Fitting an antibody to a DUF952 domain protein

This site mixes greasy side chains with charged ones and with exposed backbone. A binder has to cover the nonpolar surface while offering partners to the polar groups it takes away from water. The target is a DUF952 domain-containing protein from Sphingosinicellaceae, and the binder is an antibody Fv. All structures here are computed predictions, and all outcomes come from scoring their interfaces rather than from measurement.

Target: MTPPDTSIVKLLRAEEWAAFEAAGEFAGSADDLRDGYIHISPPDQVAGTAAKWFAGENGLMAVTFDAATLGPDLRWEPARGGVLFPHLYRPLRLDEVVSATLYNGSEA

Starting antibody: VH: EVQLQQSGPELVKPGASVKISCKTSGYTSTSYYMYWVKQSLGKSLEWIGGNIPLYDDTTYKQFFKGKATLTVDKSSSTAYMELRSLTSEDSAVYYCARGAGIGGPKKDFWGQGTSVTVSS VL: DIVMTQSQKFMSTSVGDRVSVTCKSSQNVDSYVAWYQQKPGQSPKALIYSASTRFSGVPDHFTGSGSGTDFTLTISNVQSADLAEYFCQQTDDDTYTFGGGTKLEIK

Predicted starting complex, target first:
Amino acid sequence: MTPPDTSIVKLLRAEEWAAFEAAGEFAGSADDLRDGYIHISPPDQVAGTAAKWFAGENGLMAVTFDAATLGPDLRWEPARGGVLFPHLYRPLRLDEVVSATLYNGSEA
Amino acid sequence: EVQLQQSGPELVKPGASVKISCKTSGYTSTSYYMYWVKQSLGKSLEWIGGNIPLYDDTTYKQFFKGKATLTVDKSSSTAYMELRSLTSEDSAVYYCARGAGIGGPKKDFWGQGTSVTVSS
Amino acid sequence: DIVMTQSQKFMSTSVGDRVSVTCKSSQNVDSYVAWYQQKPGQSPKALIYSASTRFSGVPDHFTGSGSGTDFTLTISNVQSADLAEYFCQQTDDDTYTFGGGTKLEIK
Repeated sequence: MTPPDTSIVKLLRAEEWAAFEAAGEFAGSADDLRDGYIHISPPDQVAGTAAKWFAGENGLMAVTFDAATLGPDLRWEPARGGVLFPHLYRPLRLDEVVSATLYNGSEA
Repeated sequence: EVQLQQSGPELVKPGASVKISCKTSGYTSTSYYMYWVKQSLGKSLEWIGGNIPLYDDTTYKQFFKGKATLTVDKSSSTAYMELRSLTSEDSAVYYCARGAGIGGPKKDFWGQGTSVTVSS
Repeated sequence: DIVMTQSQKFMSTSVGDRVSVTCKSSQNVDSYVAWYQQKPGQSPKALIYSASTRFSGVPDHFTGSGSGTDFTLTISNVQSADLAEYFCQQTDDDTYTFGGGTKLEIK
């Protein structure tokens, strides 16, 4: 299966992923709610997100979505390094997940 | 329409405590961020801390730990800030604010402010 | 704490002018800067987040720019209703530091 050209990735803690699976939707992490949108990363920014916001954490899930299918509540807004990041202004839905894999953040 | 109504002005003695209320209306979601800001007369704004009702999560700026206690009563949609061991340095206008929840427009909402005057 | 410096404490301008309010952070904050407006006798109101993105309902004559350490709020075609104090804020770390404010007076 070929990933969509518009792949974007949400890093979730193991317990957040489990709750997302069980409920069928994800209302946002504590940081997401503080900022008022769900933070998602372009694929080439995932390592930077993990380093800045999840340093020292293990067991993260890399959950992939197709940005082209998320609709108008997805906005691309400046963030780290002035790069546009996808921000979602509604809960994520489980049926929008393209894949979910264990994040293996190698330092090398 | 979202509205935040704060309790009225407080004139208090040094060493006392005060509890400021901030009632929200026109909003039924629990997925929002409530926070508090201090503004001393003619001065800048200072973030004190905030609550996330969905997670019962409360965070404080380090300087305000031990000075401020933030709580939320979800059933009445009212946030509270208690300031303890007041000194003249605590005299200020205190604002509550609510960030947008996940969903709807990116917009903040502010209370009208509560003046606290600590006089010897 | 990250220090946010607004070197202009007071500015005077005229209706129709273009004015720029500057803000400098003591360290790199990427694009994690917000701008607030506080009109006389009123509560603050958010204008800009992520350095350049307007909050809902904010007029497009408010423009934010910058990244790293140097940030600017530009008010084009200044109107009498823009009489206010303007504050920057870093949102990069959990200290959420505000600048000292820039008071804009309109003749």

Numbering runs sequentially along each chain, not by an antibody convention. Antibody residues are marked VH or VL. Each step is compared with the parent, the best design so far.

Step 1. Q: What follows from swapping VL serine 50 to glycine, in CDR-L2? A: Predicted affinity holds steady, and the parent stays. The serine's hydrogen bond to the backbone of target Pro78 disappears, and glycine makes no lasting contact. That bond therefore seems dispensable.

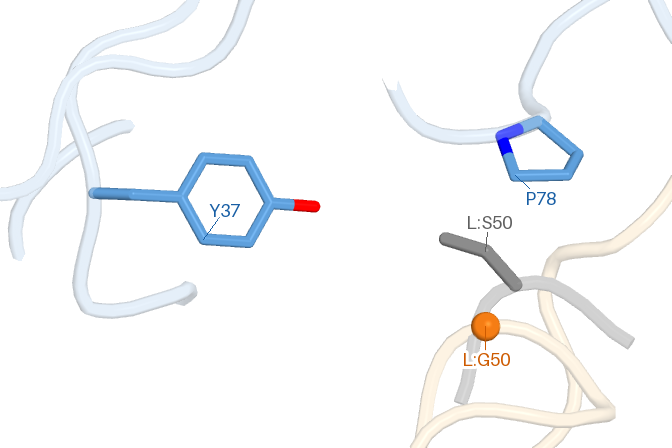
VL serine 50 to glycine near target Tyr37 and Pro78, with the old side chain gray, the new one orange and target residues blue. Each close-up shows one of several predicted models, with close polar atoms joined by dashes; a bond that most other predictions lack is treated as absent in the text.

Step 2. Q: How does VL phenylalanine 55 to histidine, in CDR-L2, fare? A: The two are level by the score, so the parent remains. Neither ring keeps in touch with the target, which probably explains why extra polarity matters little.

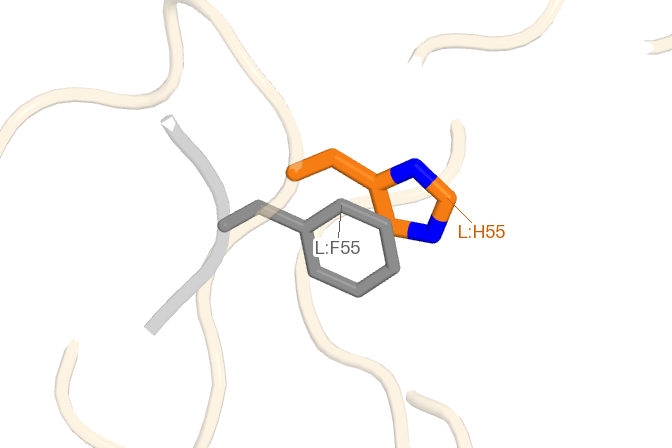
VL phenylalanine 55 to histidine, with no target residue near enough to draw.

Step 3. Q: What about VH tyrosine 33 to glutamine (CDR-H1) with VH isoleucine 102 to asparagine (CDR-H3)? A: The pair comes out behind in the prediction and is dropped. VH Gln33 still lies against target Arg34. VH Ile102 fills a patch that includes target Leu33, Tyr37, Ile38 and Pro91; asparagine covers less of it but hydrogen-bonds to the backbone of target Ala27 and Arg90. Those bonds may not repay the lost nonpolar contact, though either swap could be responsible.

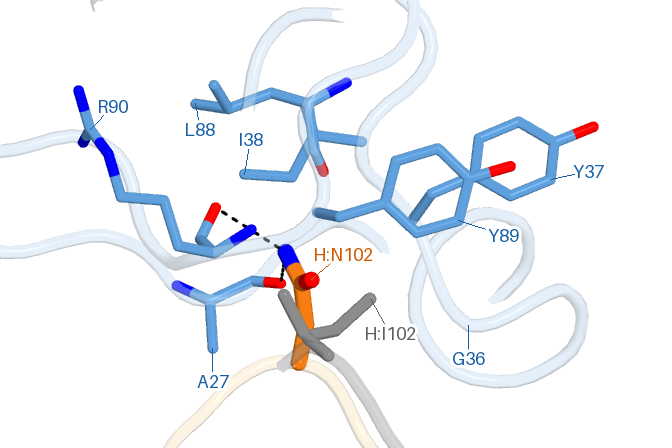
VH isoleucine 102 to asparagine among target Ala27, Tyr37, Ile38 and Arg90.

Step 4. Q: What happens with VH isoleucine 52 to arginine (CDR-H2) and VL aspartate 30 to asparagine (CDR-L1)? A: Predicted affinity falls sharply, and the parent stands. The variant cannot be placed reliably. In the parent, VH Ile52 rests on target Ala30 and Leu33, while VL Asp30 meets target Arg80 and Gly81. Arginine may suit that greasy helical surface poorly, especially near target Arg34, but the swaps are not tested separately.

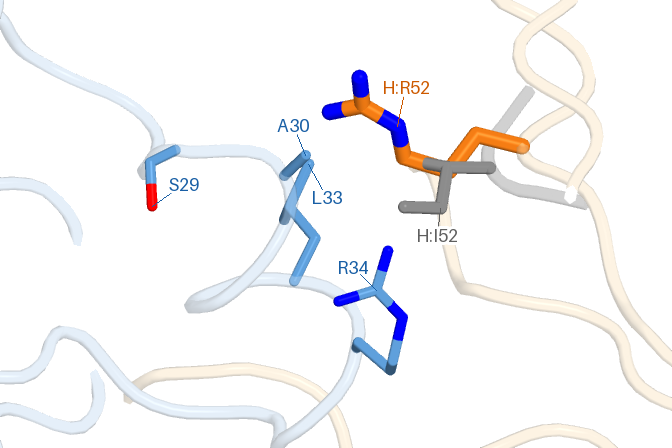
VH isoleucine 52 to arginine, overlaid on the parent's pose beside target Ala30, Leu33 and Arg34.

Step 5. Q: And VH isoleucine 52 to asparagine with VL tyrosine 96 to glutamine (CDR-L3)? A: This variant is far inferior by the score and is discarded. Its binding mode is uncertain. VL Tyr96 only grazes target Arg34 in the parent, so suspicion falls on VH Ile52, again traded for a polar residue, although never alone.

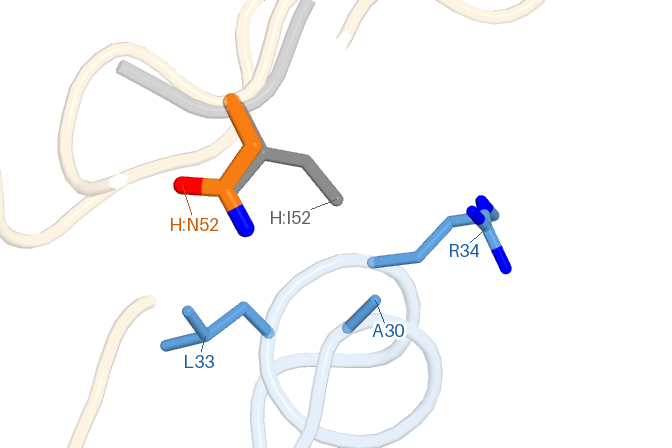
VH isoleucine 52 to asparagine, overlaid on the parent's pose by target Ala30, Leu33 and Arg34.

Step 6. Q: What comes of VH tyrosine 33 to serine plus VL serine 31 to glutamate (CDR-L1)? A: They land far behind in the prediction, and neither is kept. No dependable complex emerges. The swaps remove the ring covering target Arg34 and put a charge where serine bonds to the backbone of target Ala79. Either could be costly.

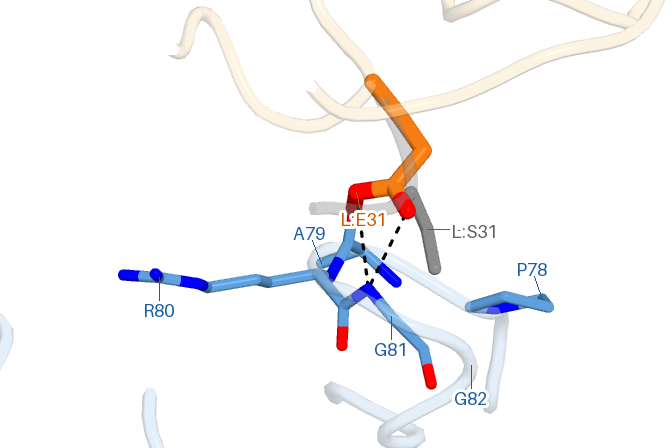
VL serine 31 to glutamate near target Pro78, Ala79 and Arg80.

Step 7. Q: How do VH aspartate 57 to glutamate (CDR-H2) and VL serine 31 to histidine perform? A: Predicted affinity rises, and both enter the new parent. The longer VH acid keeps the salt bridge to target Arg34. VL His31 gives up serine's hydrogen bond and just brushes target Ala79 and Gly82. Glutamate may reach the arginine more comfortably, but the contacts do not explain the gain.

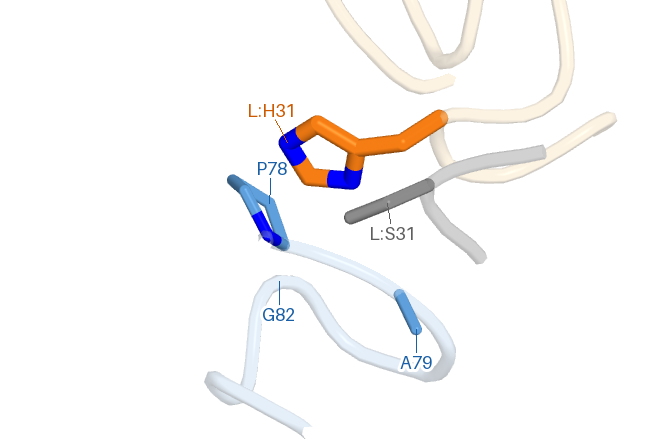
VL serine 31 to histidine beside target Pro78, Ala79 and Gly82.

Step 8. Q: What about VH tyrosine 33 to glutamine, VH lysine 106 to phenylalanine (CDR-H3) and VL tyrosine 49 to phenylalanine (framework)? A: The trio is much inferior by the score and is set aside. Its placement is unreliable. In the parent, VH Lys106 hydrogen-bonds to the backbone of target Asp35, and VL Tyr49 to target Glu77 and Tyr89. Phenylalanine's side chain can form none of these bonds, which may add to any cost of losing VH Tyr33.

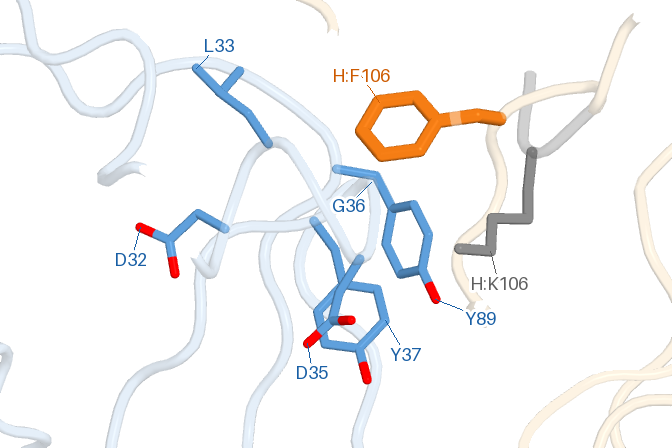
VH lysine 106 to phenylalanine, overlaid on the parent's pose near target Asp35, Tyr37 and Tyr89.

Step 9. Q: What results from VH tyrosine 33 to arginine with VH glutamate 57 to isoleucine? A: Predicted affinity falls steeply, leaving the parent in place. The model settles on no trustworthy arrangement. Both original residues contact target Arg34, so the swaps remove its salt-bridge partner and bring a like charge alongside, plausibly an unfavorable combination.

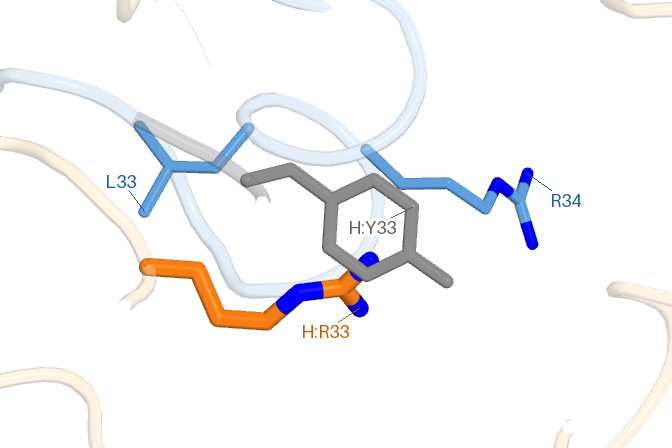
VH tyrosine 33 to arginine next to target Leu33 and Arg34.

Step 10. Q: What does VH glycine 99 to valine, in CDR-H3, do? A: The prediction is essentially unchanged, and the parent is retained. Glycine has no regular contact, and valine only skims target Arg34, Asp35 and Gly36. There appears to be room for it, but little to grip.

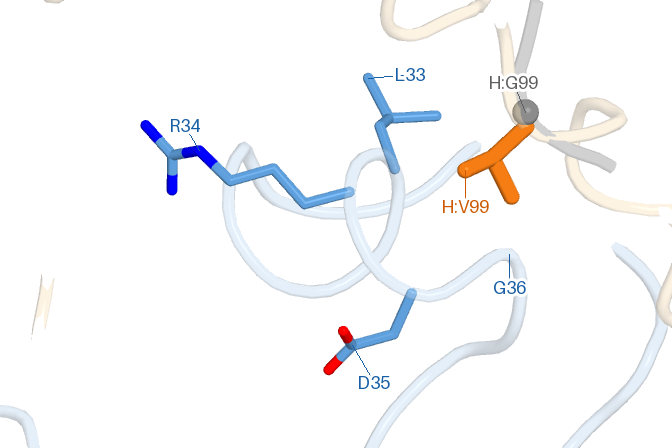
VH glycine 99 to valine near target Arg34, Asp35 and Gly36.

Step 11. Q: How do VH tyrosine 33 to aspartate, VH leucine 54 to isoleucine (CDR-H2) and VH lysine 106 to tyrosine fare? A: They come out far behind in the prediction and go no further. The complex is poorly determined. Aspartate could in principle pair with target Arg34, but lacks tyrosine's broad face. Lysine's bond to target Asp35 is also at stake, as is leucine's light touch on target Ala27 and Leu33. No single swap can be blamed.

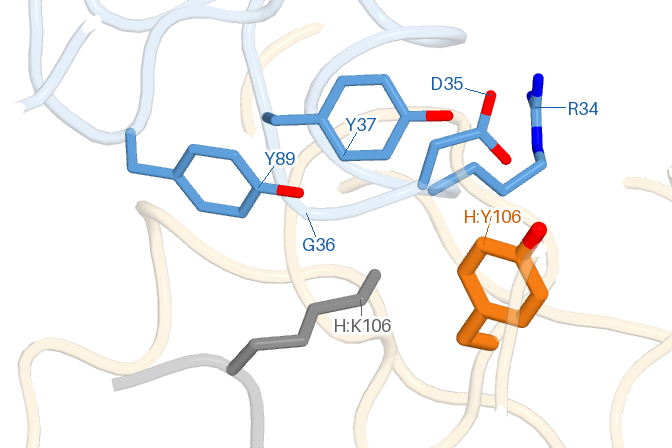
VH lysine 106 to tyrosine, overlaid on the parent's pose by target Asp35, Tyr37 and Tyr89.

Step 12. Q: What follows from VH glycine 101 to asparagine, in CDR-H3? A: Predicted affinity falls a long way, so the swap is rejected. Glycine's faint contact with target Gly36 gives way to an equally faint one with target Leu33. The antibody shifts, losing the salt bridge from VH Glu57 to target Arg34 and the contact of VH Ile102 with target Pro91. A short polar amide seems a poor fit here, with effects well beyond its own position.

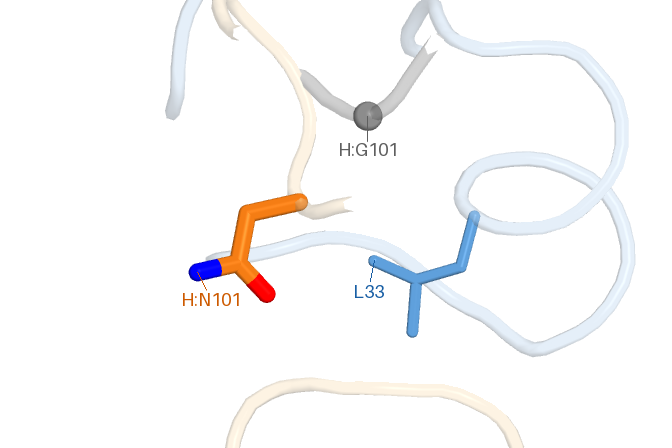
VH glycine 101 to asparagine beside target Leu33.

Step 13. Q: What about VH isoleucine 102 to proline with VH lysine 106 to leucine? A: By the score the pair is greatly inferior, and the parent continues. No convincing binding mode is found. Proline restricts the backbone and may pull the loop off the patch around target Tyr37, while leucine cannot reproduce lysine's side-chain hydrogen bonding.

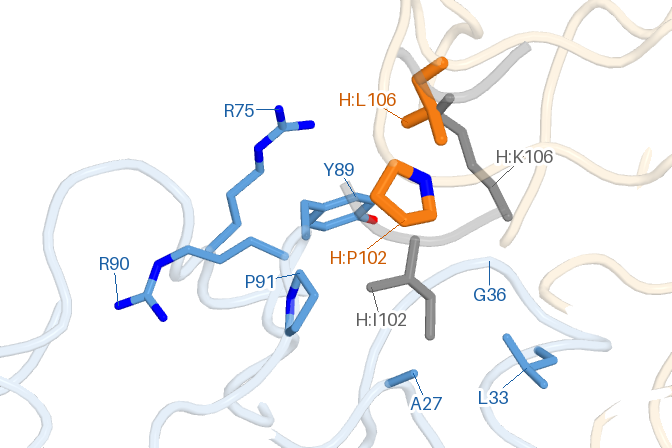
VH isoleucine 102 to proline and lysine 106 to leucine, overlaid on the parent's pose near target Gly36, Tyr89 and Arg90.

Step 14. Q: What happens with VH glycine 99 to valine, glycine 101 to methionine and proline 105 to glutamate, all in CDR-H3? A: The set comes out far ahead in the prediction and becomes the parent. VH Met101 settles against target Gly36, Tyr37, Tyr89 and Arg90, while VH Ile102 withdraws from target Asp32, Leu33 and Gly36. VH Glu105 lightly meets target Arg75 and Tyr89, and the backbone of VH Gly104 gains a hydrogen bond to that arginine. Flexible, nonpolar methionine may fill space that asparagine could not use. Valine alone made no difference, however, and the other swaps are not isolated, so credit belongs to the set.

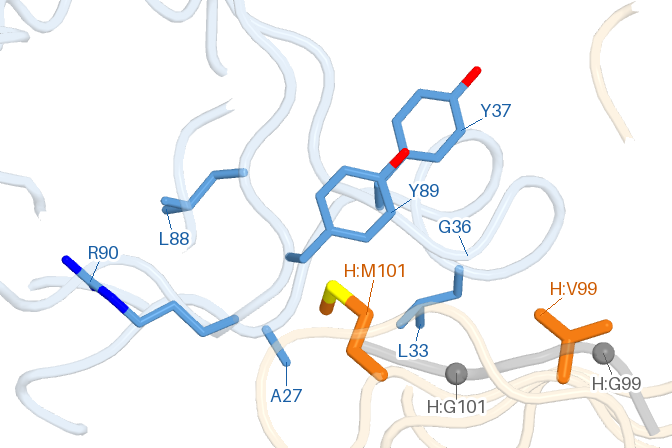
VH glycine 101 to methionine and glycine 99 to valine among target Gly36, Tyr37, Tyr89 and Arg90.

Step 15. Q: What comes of VH aspartate 108 to glutamate, in CDR-H3? A: The variant is superior by the score and is carried forward. Neither acid maintains contact with the target, so the contacts leave this unexplained.

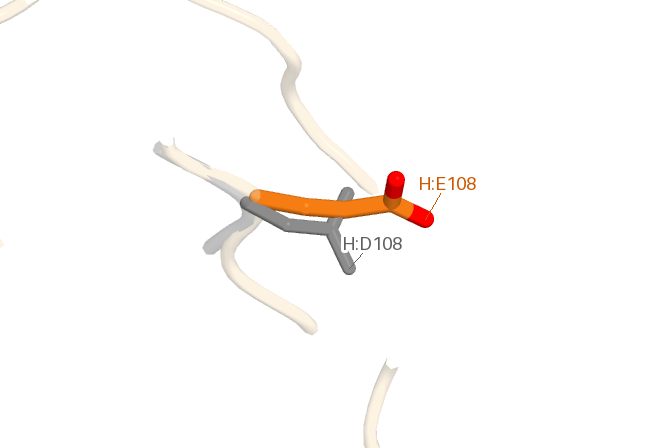
VH aspartate 108 to glutamate, with no target residue within drawing range.

The best design carries VH Glu57, Val99, Met101, Glu105 and Glu108, plus VL His31. Its predicted affinity is far above that of the start, and its interface is modelled with confidence.

Final antibody: VH: EVQLQQSGPELVKPGASVKISCKTSGYTSTSYYMYWVKQSLGKSLEWIGGNIPLYDETTYKQFFKGKATLTVDKSSSTAYMELRSLTSEDSAVYYCARVAMIGGEKKEFWGQGTSVTVSS VL: DIVMTQSQKFMSTSVGDRVSVTCKSSQNVDHYVAWYQQKPGQSPKALIYSASTRFSGVPDHFTGSGSGTDFTLTISNVQSADLAEYFCQQTDDDTYTFGGGTKLEIK

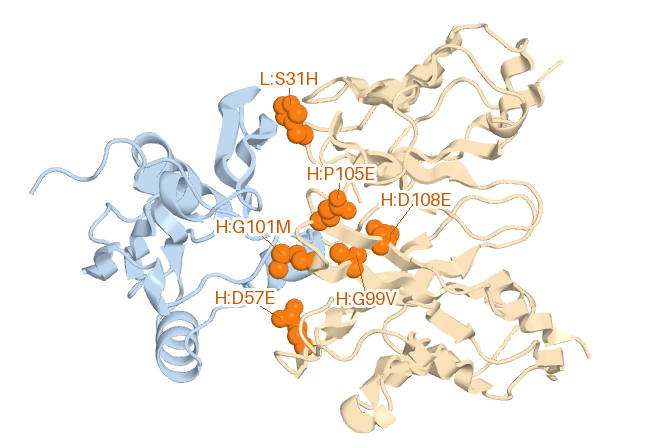
The whole final complex, with the target pale blue, the antibody pale orange and changed side chains as orange spheres.

What does this target want? The predictions favor nonpolar cover for target Ala30 and Leu33, supplied by VH Ile52, Leu54 and Tyr55. They favor an aromatic face and an acid at target Arg34, from VH Tyr33 and Glu57. The patch around target Tyr37, Ile38 and Arg90 suits a greasy CDR-H3 side chain, initially VH Ile102 and finally VH Met101. Hydrogen bonds complete the final interface: VH Lys106 to the backbone of target Asp35, VL His31 to that of target Ala79, VL Tyr49 to target Tyr89, and the VH Gly104 backbone to target Arg75.

The predictions disfavor asparagine at VH 101. They also argue against polar residues at VH 52, positive charge near target Arg34, and replacing VH Tyr33, Ile102 or Lys106, although these warnings all rest on combined swaps.